The target is the bacterial 50S ribosomal protein L7/L12. The site is a helical stretch near the C-terminal end of the chain shown, together with neighbouring loops, and it mixes hydrophobic side chains with many acidic ones.

Target sequence: MSTVDLIINHITNQTMTYKMLREFTPFSLSEIKYRIEKNEPVMSVNDLKLDELKKIREVINRLNNLGTKVIVKDVTGEITLEVLNNMIASYEGIAEDTEEIDELMFSDED

The starting design is an 87-residue minibinder with an N-terminal loop and two helices, both of which lie against the site.

Starting sequence: MSSGNGGLSKKEKIILLINEIRYAEVRINELQQKLEKLKKAIKNADHDDDDKKEKKKKFIKIAKKLIKKHKRKLEEYEEELEELLSQ

All structures and effects on binding described here are computed predictions, and none is a laboratory measurement. Each mutant is made from the baseline, the best design so far, and compared with it. Edits are always in the binder.

## Mutant 1: K69→F

With K69→F in the second helix, the modelled interaction gets weaker. In the baseline, K69 forms a salt bridge with target D97. The mutant has no reliable pose from which to read contacts, but a phenyl ring cannot pair with a carboxylate, so the missing charge is a likely cause. K69 stays.

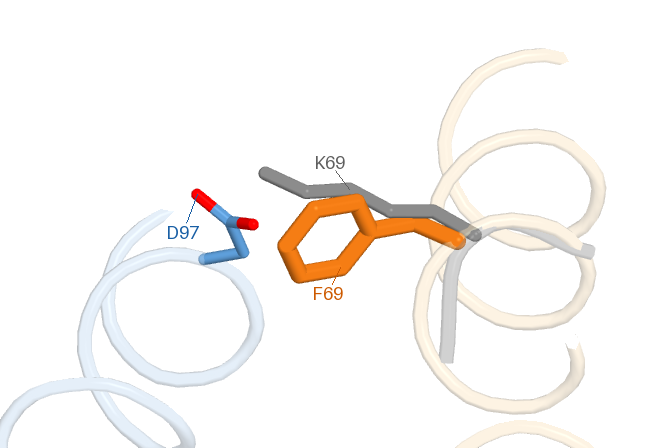
K69→F near target D97, with the mutant laid onto the baseline's pose, the old side chain in gray, the new one in orange and target residues in blue. Here and below, any dashes link polar atoms that lie close in one sampled model; the text counts only contacts that most of the models share.

## Mutant 2: L16→Q

L16→Q, in the first helix, weakens the modelled interaction. The leucine rests against target N86 and M87, whereas the mutant cannot be placed with confidence. A polar amide is probably a poor substitute for a hydrocarbon beside methionine, and the baseline keeps L16.

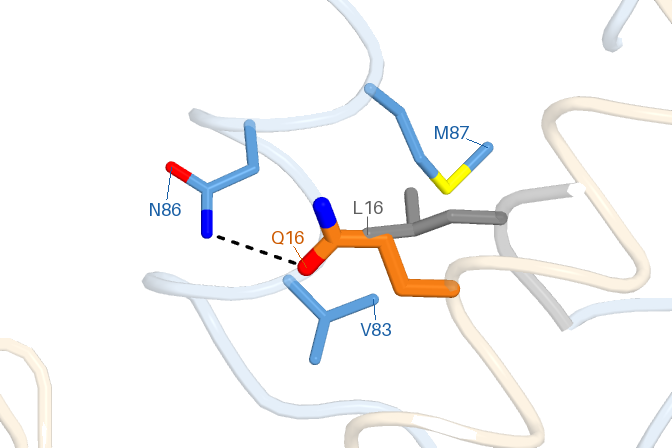
L16→Q with target V83, N86 and M87.

## Mutant 3: N5→S

N5→S leaves the modelled interaction about the same. N5 sits in the N-terminal loop without a lasting hold on the target, and serine only grazes target E82. Neither small polar residue seems to contribute much, and the edit is not kept.

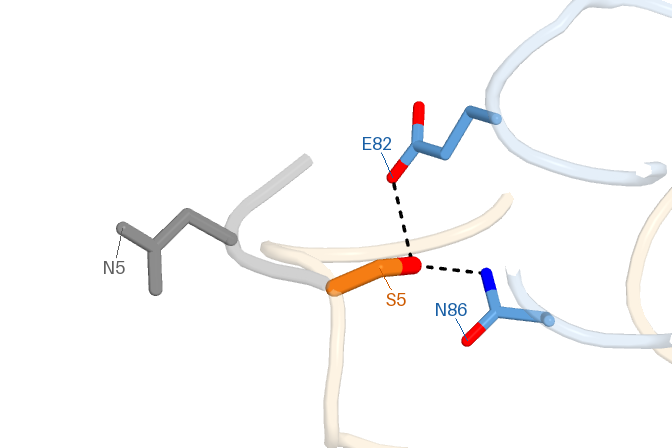
N5→S with target E82 and N86.

## Mutant 4: I62→L

After I62→L in the second helix, the modelled interaction is essentially unchanged. Isoleucine packs against target I101, and leucine keeps that contact while also reaching target E100. Elsewhere, binder K34 comes away from target M105. Either branched hydrocarbon appears to serve here, and I62 remains.

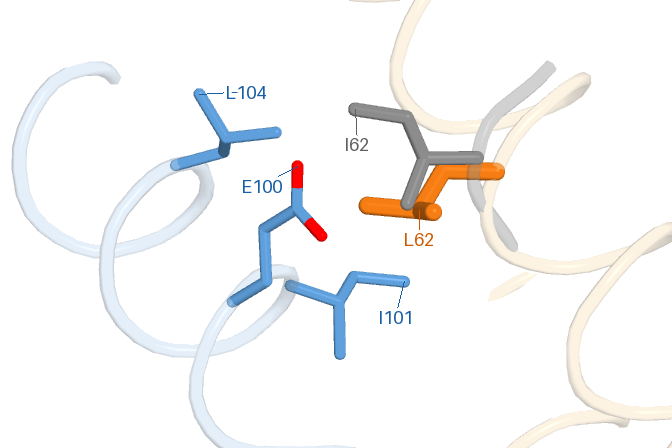
I62→L with target E100, I101 and L104.

## Mutant 5: G6→A, Y23→M and R27→D

Together, G6→A, Y23→M and R27→D make the modelled interaction much weaker. In the baseline, loop residue G6 only brushes target E82, while Y23 in the first helix lies against target L48, Y91 and I94. A turn further on, R27 packs against target I94 and T98, hydrogen-bonds to T98 and forms a salt bridge with target D102.

The mutant yields no trustworthy pose. Losing an aromatic ring and reversing a charge beside an acidic surface are both plausible costs, but the blame cannot be divided among the edits. All are dropped.

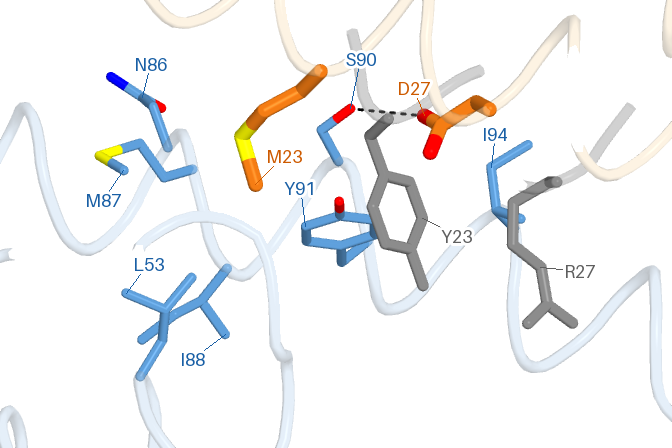
Y23→M and R27→D with target residues including M87, S90, Y91 and I94.

## Mutant 6: E12→Y

The modelled interaction weakens with E12→Y. This first-helix glutamate packs against target V83, and with tyrosine the binder's placement becomes uncertain. The rigid ring may fit less readily than a flexible polar chain, though there are no dependable contacts to confirm it. E12 is retained.

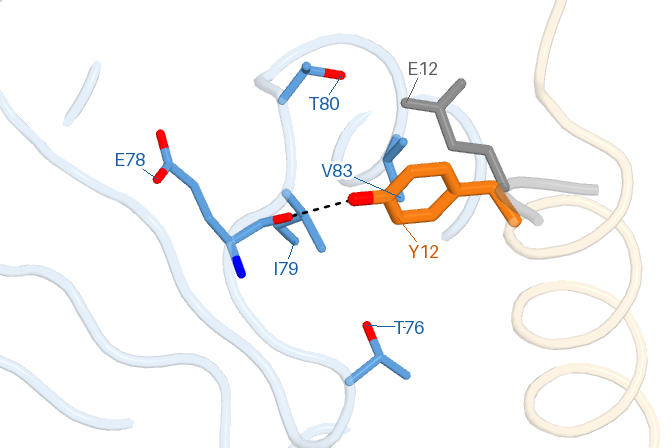
E12→Y with target T76, E78, I79, T80 and V83.

## Mutant 7: K11→F

K11→F makes no appreciable difference to the modelled interaction. At this first-helix position, lysine and phenylalanine alike only skim target T76, so the ring finds little to cover. Binder Y77 gains packing against target I94 without evident benefit, and the baseline stands.

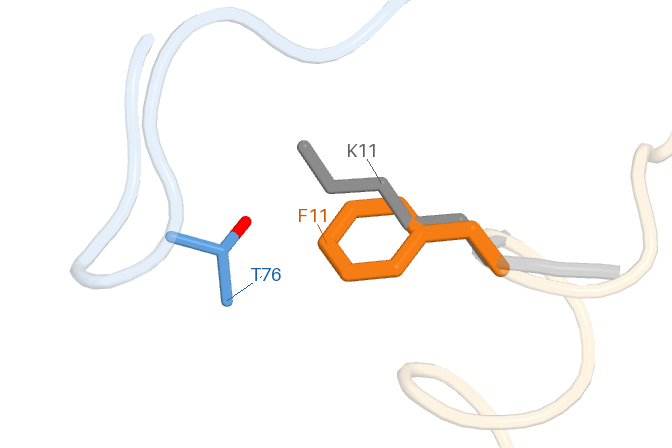
K11→F with target T76.

## Mutant 8: K34→Y

With K34→Y in the first helix, the modelled interaction holds roughly steady. Lysine forms a salt bridge with target D102 and lies against target M105. Tyrosine gives up the bridge but covers target I101 as well as M105, so added hydrophobic contact may offset the lost charge pair. K34 stays.

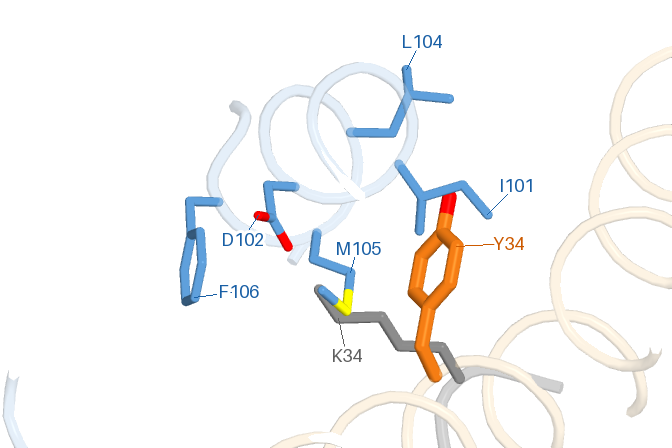
K34→Y with target residues including I101, D102 and M105.

## Mutant 9: L8→M, K69→R and Y77→L

The combination of L8→M, K69→R and Y77→L leaves the modelled interaction about where it was. In the loop, L8 packs against target E82, whereas methionine just grazes target N86. In the second helix, arginine preserves the salt bridge from position 69 to target D97, and leucine loses the faint touch of Y77 on target I94. Binder E12 also leaves target V83.

Set beside K69→F, this is consistent with position 69 needing a positive charge, although the accompanying edits could mask an effect. None is adopted.

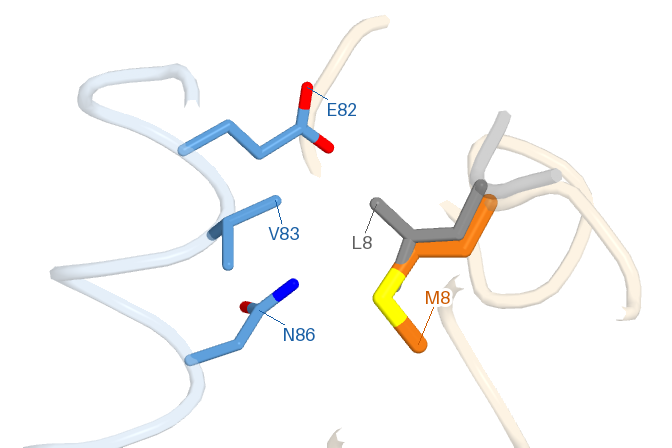
L8→M with target E82, V83 and N86.

## Mutant 10: F59→I

F59→I strengthens the modelled interaction. Both side chains pack from the second helix against target L104, so the contacts do not explain the gain. The smaller, branched isoleucine may simply fit this hydrophobic surface more comfortably. The mutant becomes the baseline.

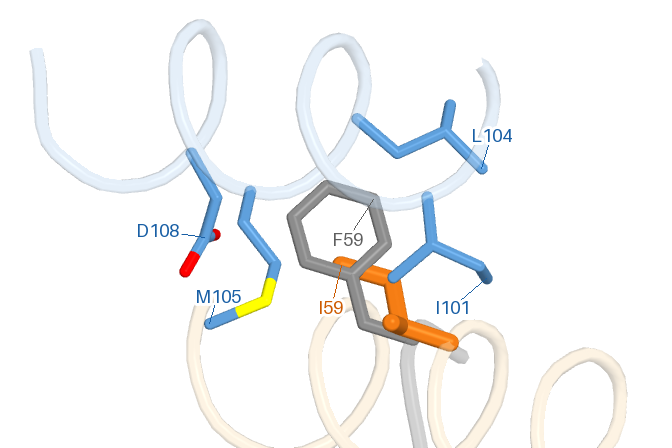
F59→I with target I101, L104, M105 and D108.

## Mutant 11: L16→F

L16→F makes the modelled interaction much weaker. Leucine's packing against target N86 and M87 gives way to a complex with no dependable pose. Since glutamine also fares poorly here, the position seems to need both a nonpolar side chain and a shape close to leucine's. L16 remains.

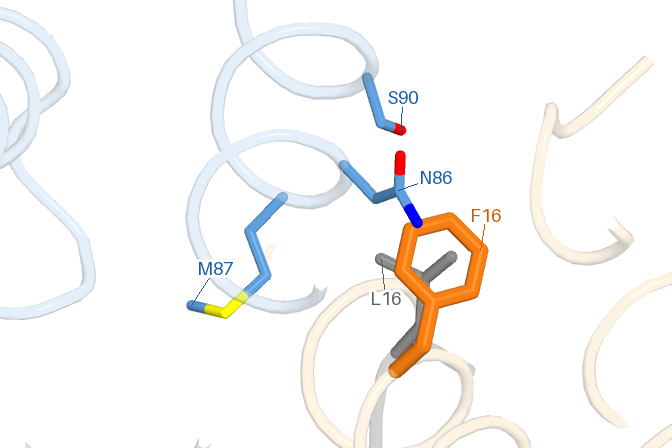
L16→F with target N86, M87 and S90.

## Mutant 12: G4→K

The modelled interaction is about the same with G4→K. Neither residue makes a stable target contact from the N-terminal loop, so the added charge finds no partner despite the acidic site. Farther away, binder L31 picks up packing against target I101. The edit is left out.

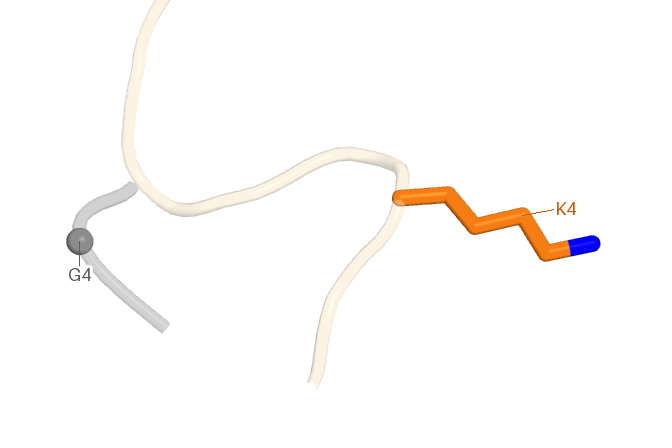
G4→K, with the old binder laid onto the new pose and no target residue close enough to be drawn.

## Mutant 13: Y23→F

Y23→F gives a weaker modelled interaction. Tyrosine lies against target L48, Y91, I94 and A95, and phenylalanine keeps these contacts except for A95. No hydrogen bond to the target is seen for the hydroxyl, so its value may lie in extra reach. That also fits the earlier mutant carrying methionine here, though it had other edits. Y23 stays.

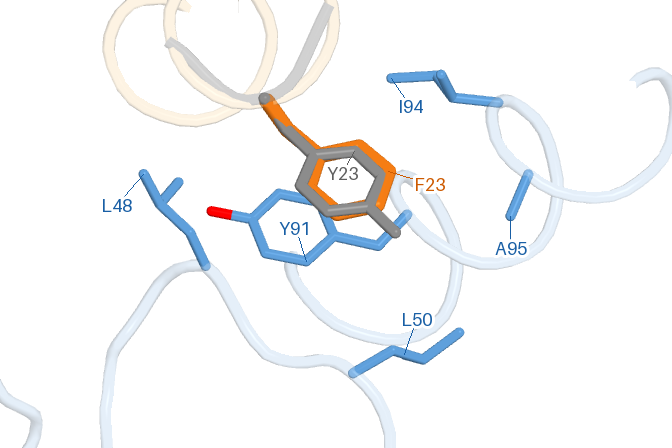
Y23→F with target L48, L50, Y91, I94 and A95.

## Mutant 14: L8→Y

With L8→Y, the modelled interaction becomes far weaker. Tyrosine abandons leucine's packing against target E82 to lie against target N86 and hydrogen-bond to it, while binder L31 gains contact with target I101.

The contacts do not account for so large a drop. The mutant carrying M8 also leaves E82 and holds steady, so the bulky ring is a likelier problem than that lost contact. L8 is retained.

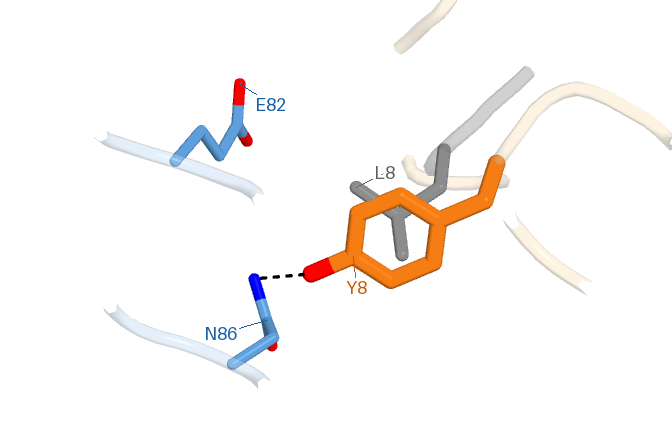
L8→Y with target E82 and N86.

## Mutant 15: R22→K

The modelled interaction gets stronger with R22→K in the first helix. Lysine keeps arginine's salt bridge with target D47 and its packing against target L48, and adds a hydrogen bond to target S2. Along the same helix, E12 gains a hydrogen bond to target T80, N19 gains a backbone hydrogen bond with target Y91, and L31 meets target I101. Binder R27 loses its contact with target A95 and its hydrogen bond to target T98.

The more compact charged group may let the helix settle better against the target's loops. K22 joins the baseline.

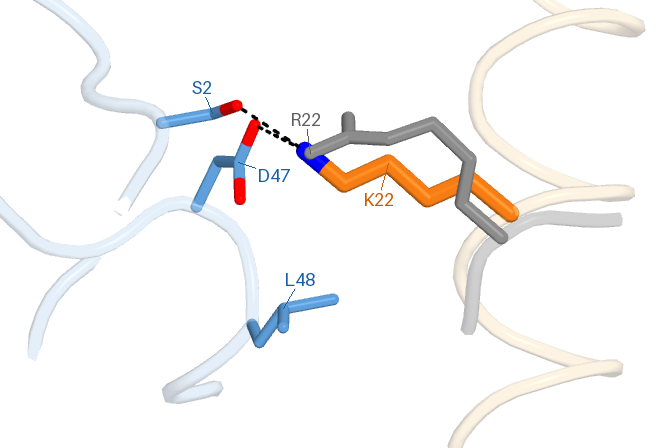
R22→K with target S2, D47 and L48.

## Mutant 16: I15→A

I15→A makes the modelled interaction stronger. Alanine still packs against target T76, as isoleucine does, and its first-helix neighbours gain contacts: I18 with target T76 and E12 with target T80. Binder K34 loses its packing against target I101. Removing bulk probably lets this part of the helix sit closer to the target loop, and A15 is carried forward.

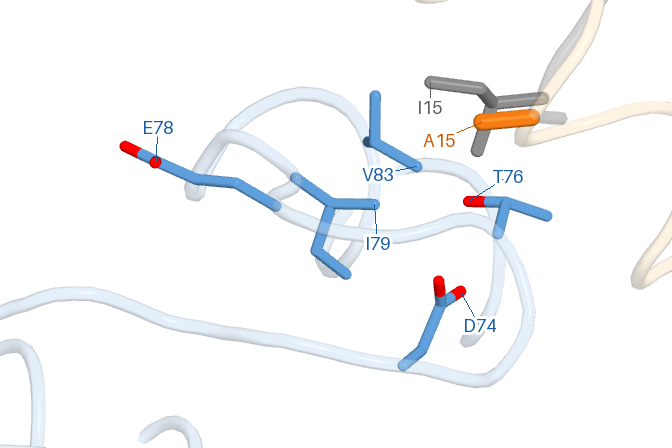
I15→A with target D74, T76, E78, I79 and V83.

## Mutant 17: K56→Y

K56→Y has no clear effect on the modelled interaction. This second-helix lysine forms a salt bridge with target D108, whereas tyrosine makes no lasting contact. Binder K34 shifts its packing from target M105 to I101 and D102, and binder I59 also reaches I101. Either the bridge is worth little or these shifts compensate. K56 stays.

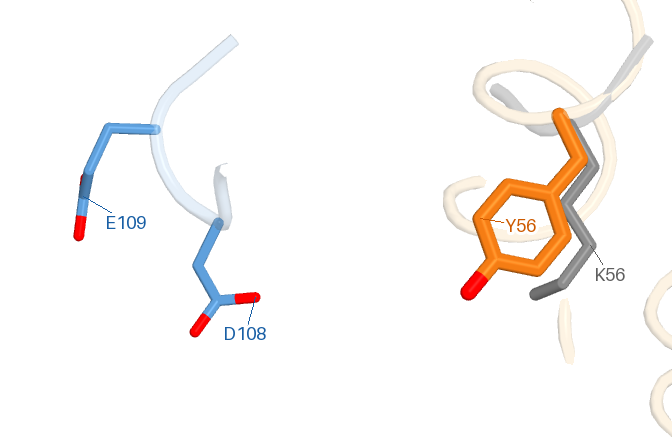
K56→Y with target D108 and E109.

## Mutant 18: N19→H, E20→Q and H70→F

N19→H, E20→Q and H70→F together strengthen the modelled interaction. In the first helix, H19 keeps asparagine's hydrogen bond to target D74, packing against target M87 and backbone hydrogen bond with target Y91, and adds packing against target D47 and D74. Q20 holds target S90 by a hydrogen bond and packing, as glutamate does, but without a negative charge.

In the second helix, F70 gives up histidine's hydrogen bond to target D97, still lies against target I94 and D97, and extends to target T98. Binder L66 also gains T98 as R27 and L31 lose it, and binder I59 replaces I62 against target I101. Broader packing and less charge repulsion may both help, but no edit can be credited alone. All three enter the baseline.

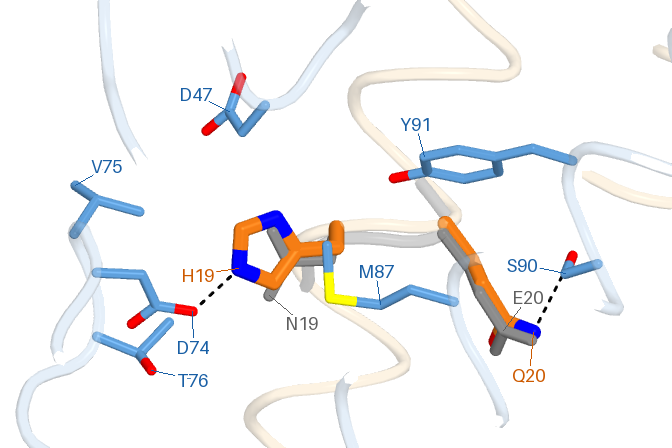
N19→H and E20→Q with target residues including D47, D74, M87, S90 and Y91.

## What the predictions favor

The best design overall carries I15→A, N19→H, E20→Q, R22→K, F59→I and H70→F. Its modelled interaction is far stronger than the starting design's, and its interface is predicted with confidence.

Final sequence: MSSGNGGLSKKEKIALLIHQIKYAEVRINELQQKLEKLKKAIKNADHDDDDKKEKKKKIIKIAKKLIKKFKRKLEEYEEELEELLSQ

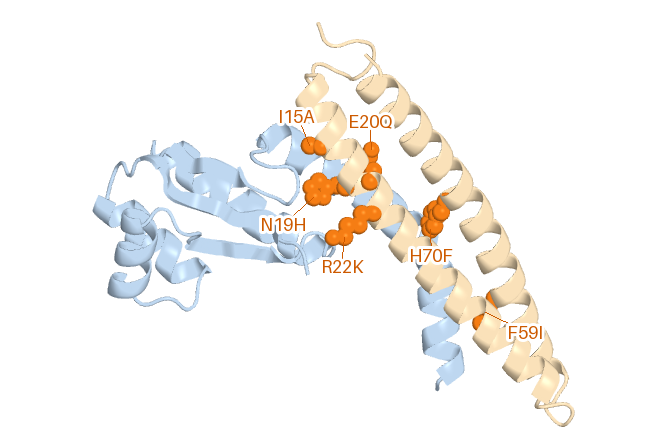
The whole final complex, with the target in pale blue, the binder in pale orange and the side chains that differ from the start as orange spheres.

The predictions favor packing with carefully sized side chains. The binder does best with leucine at 16 against target N86 and M87, tyrosine at 23 against target L48, Y91 and I94, a small residue at 15 beside target T76, and isoleucine at 59 against target I101, L104 and M105.

Around that packing, they favor positive charge at 22 for target D47, preferably lysine, and at 69 for target D97. Binder E12 supplies a hydrogen bond to target T80. H19 by target D74, Q20 by target S90 and F70 over target I94 and T98 are supported as a set. The tested edits at binder positions 4, 5, 11, 34, 56 and 62 matter little.

The changes to avoid are aromatic rings at 8, 12, 16 and 69, glutamine at 16 and removal of the Y23 hydroxyl, with caution also warranted for the combination of A6, M23 and D27.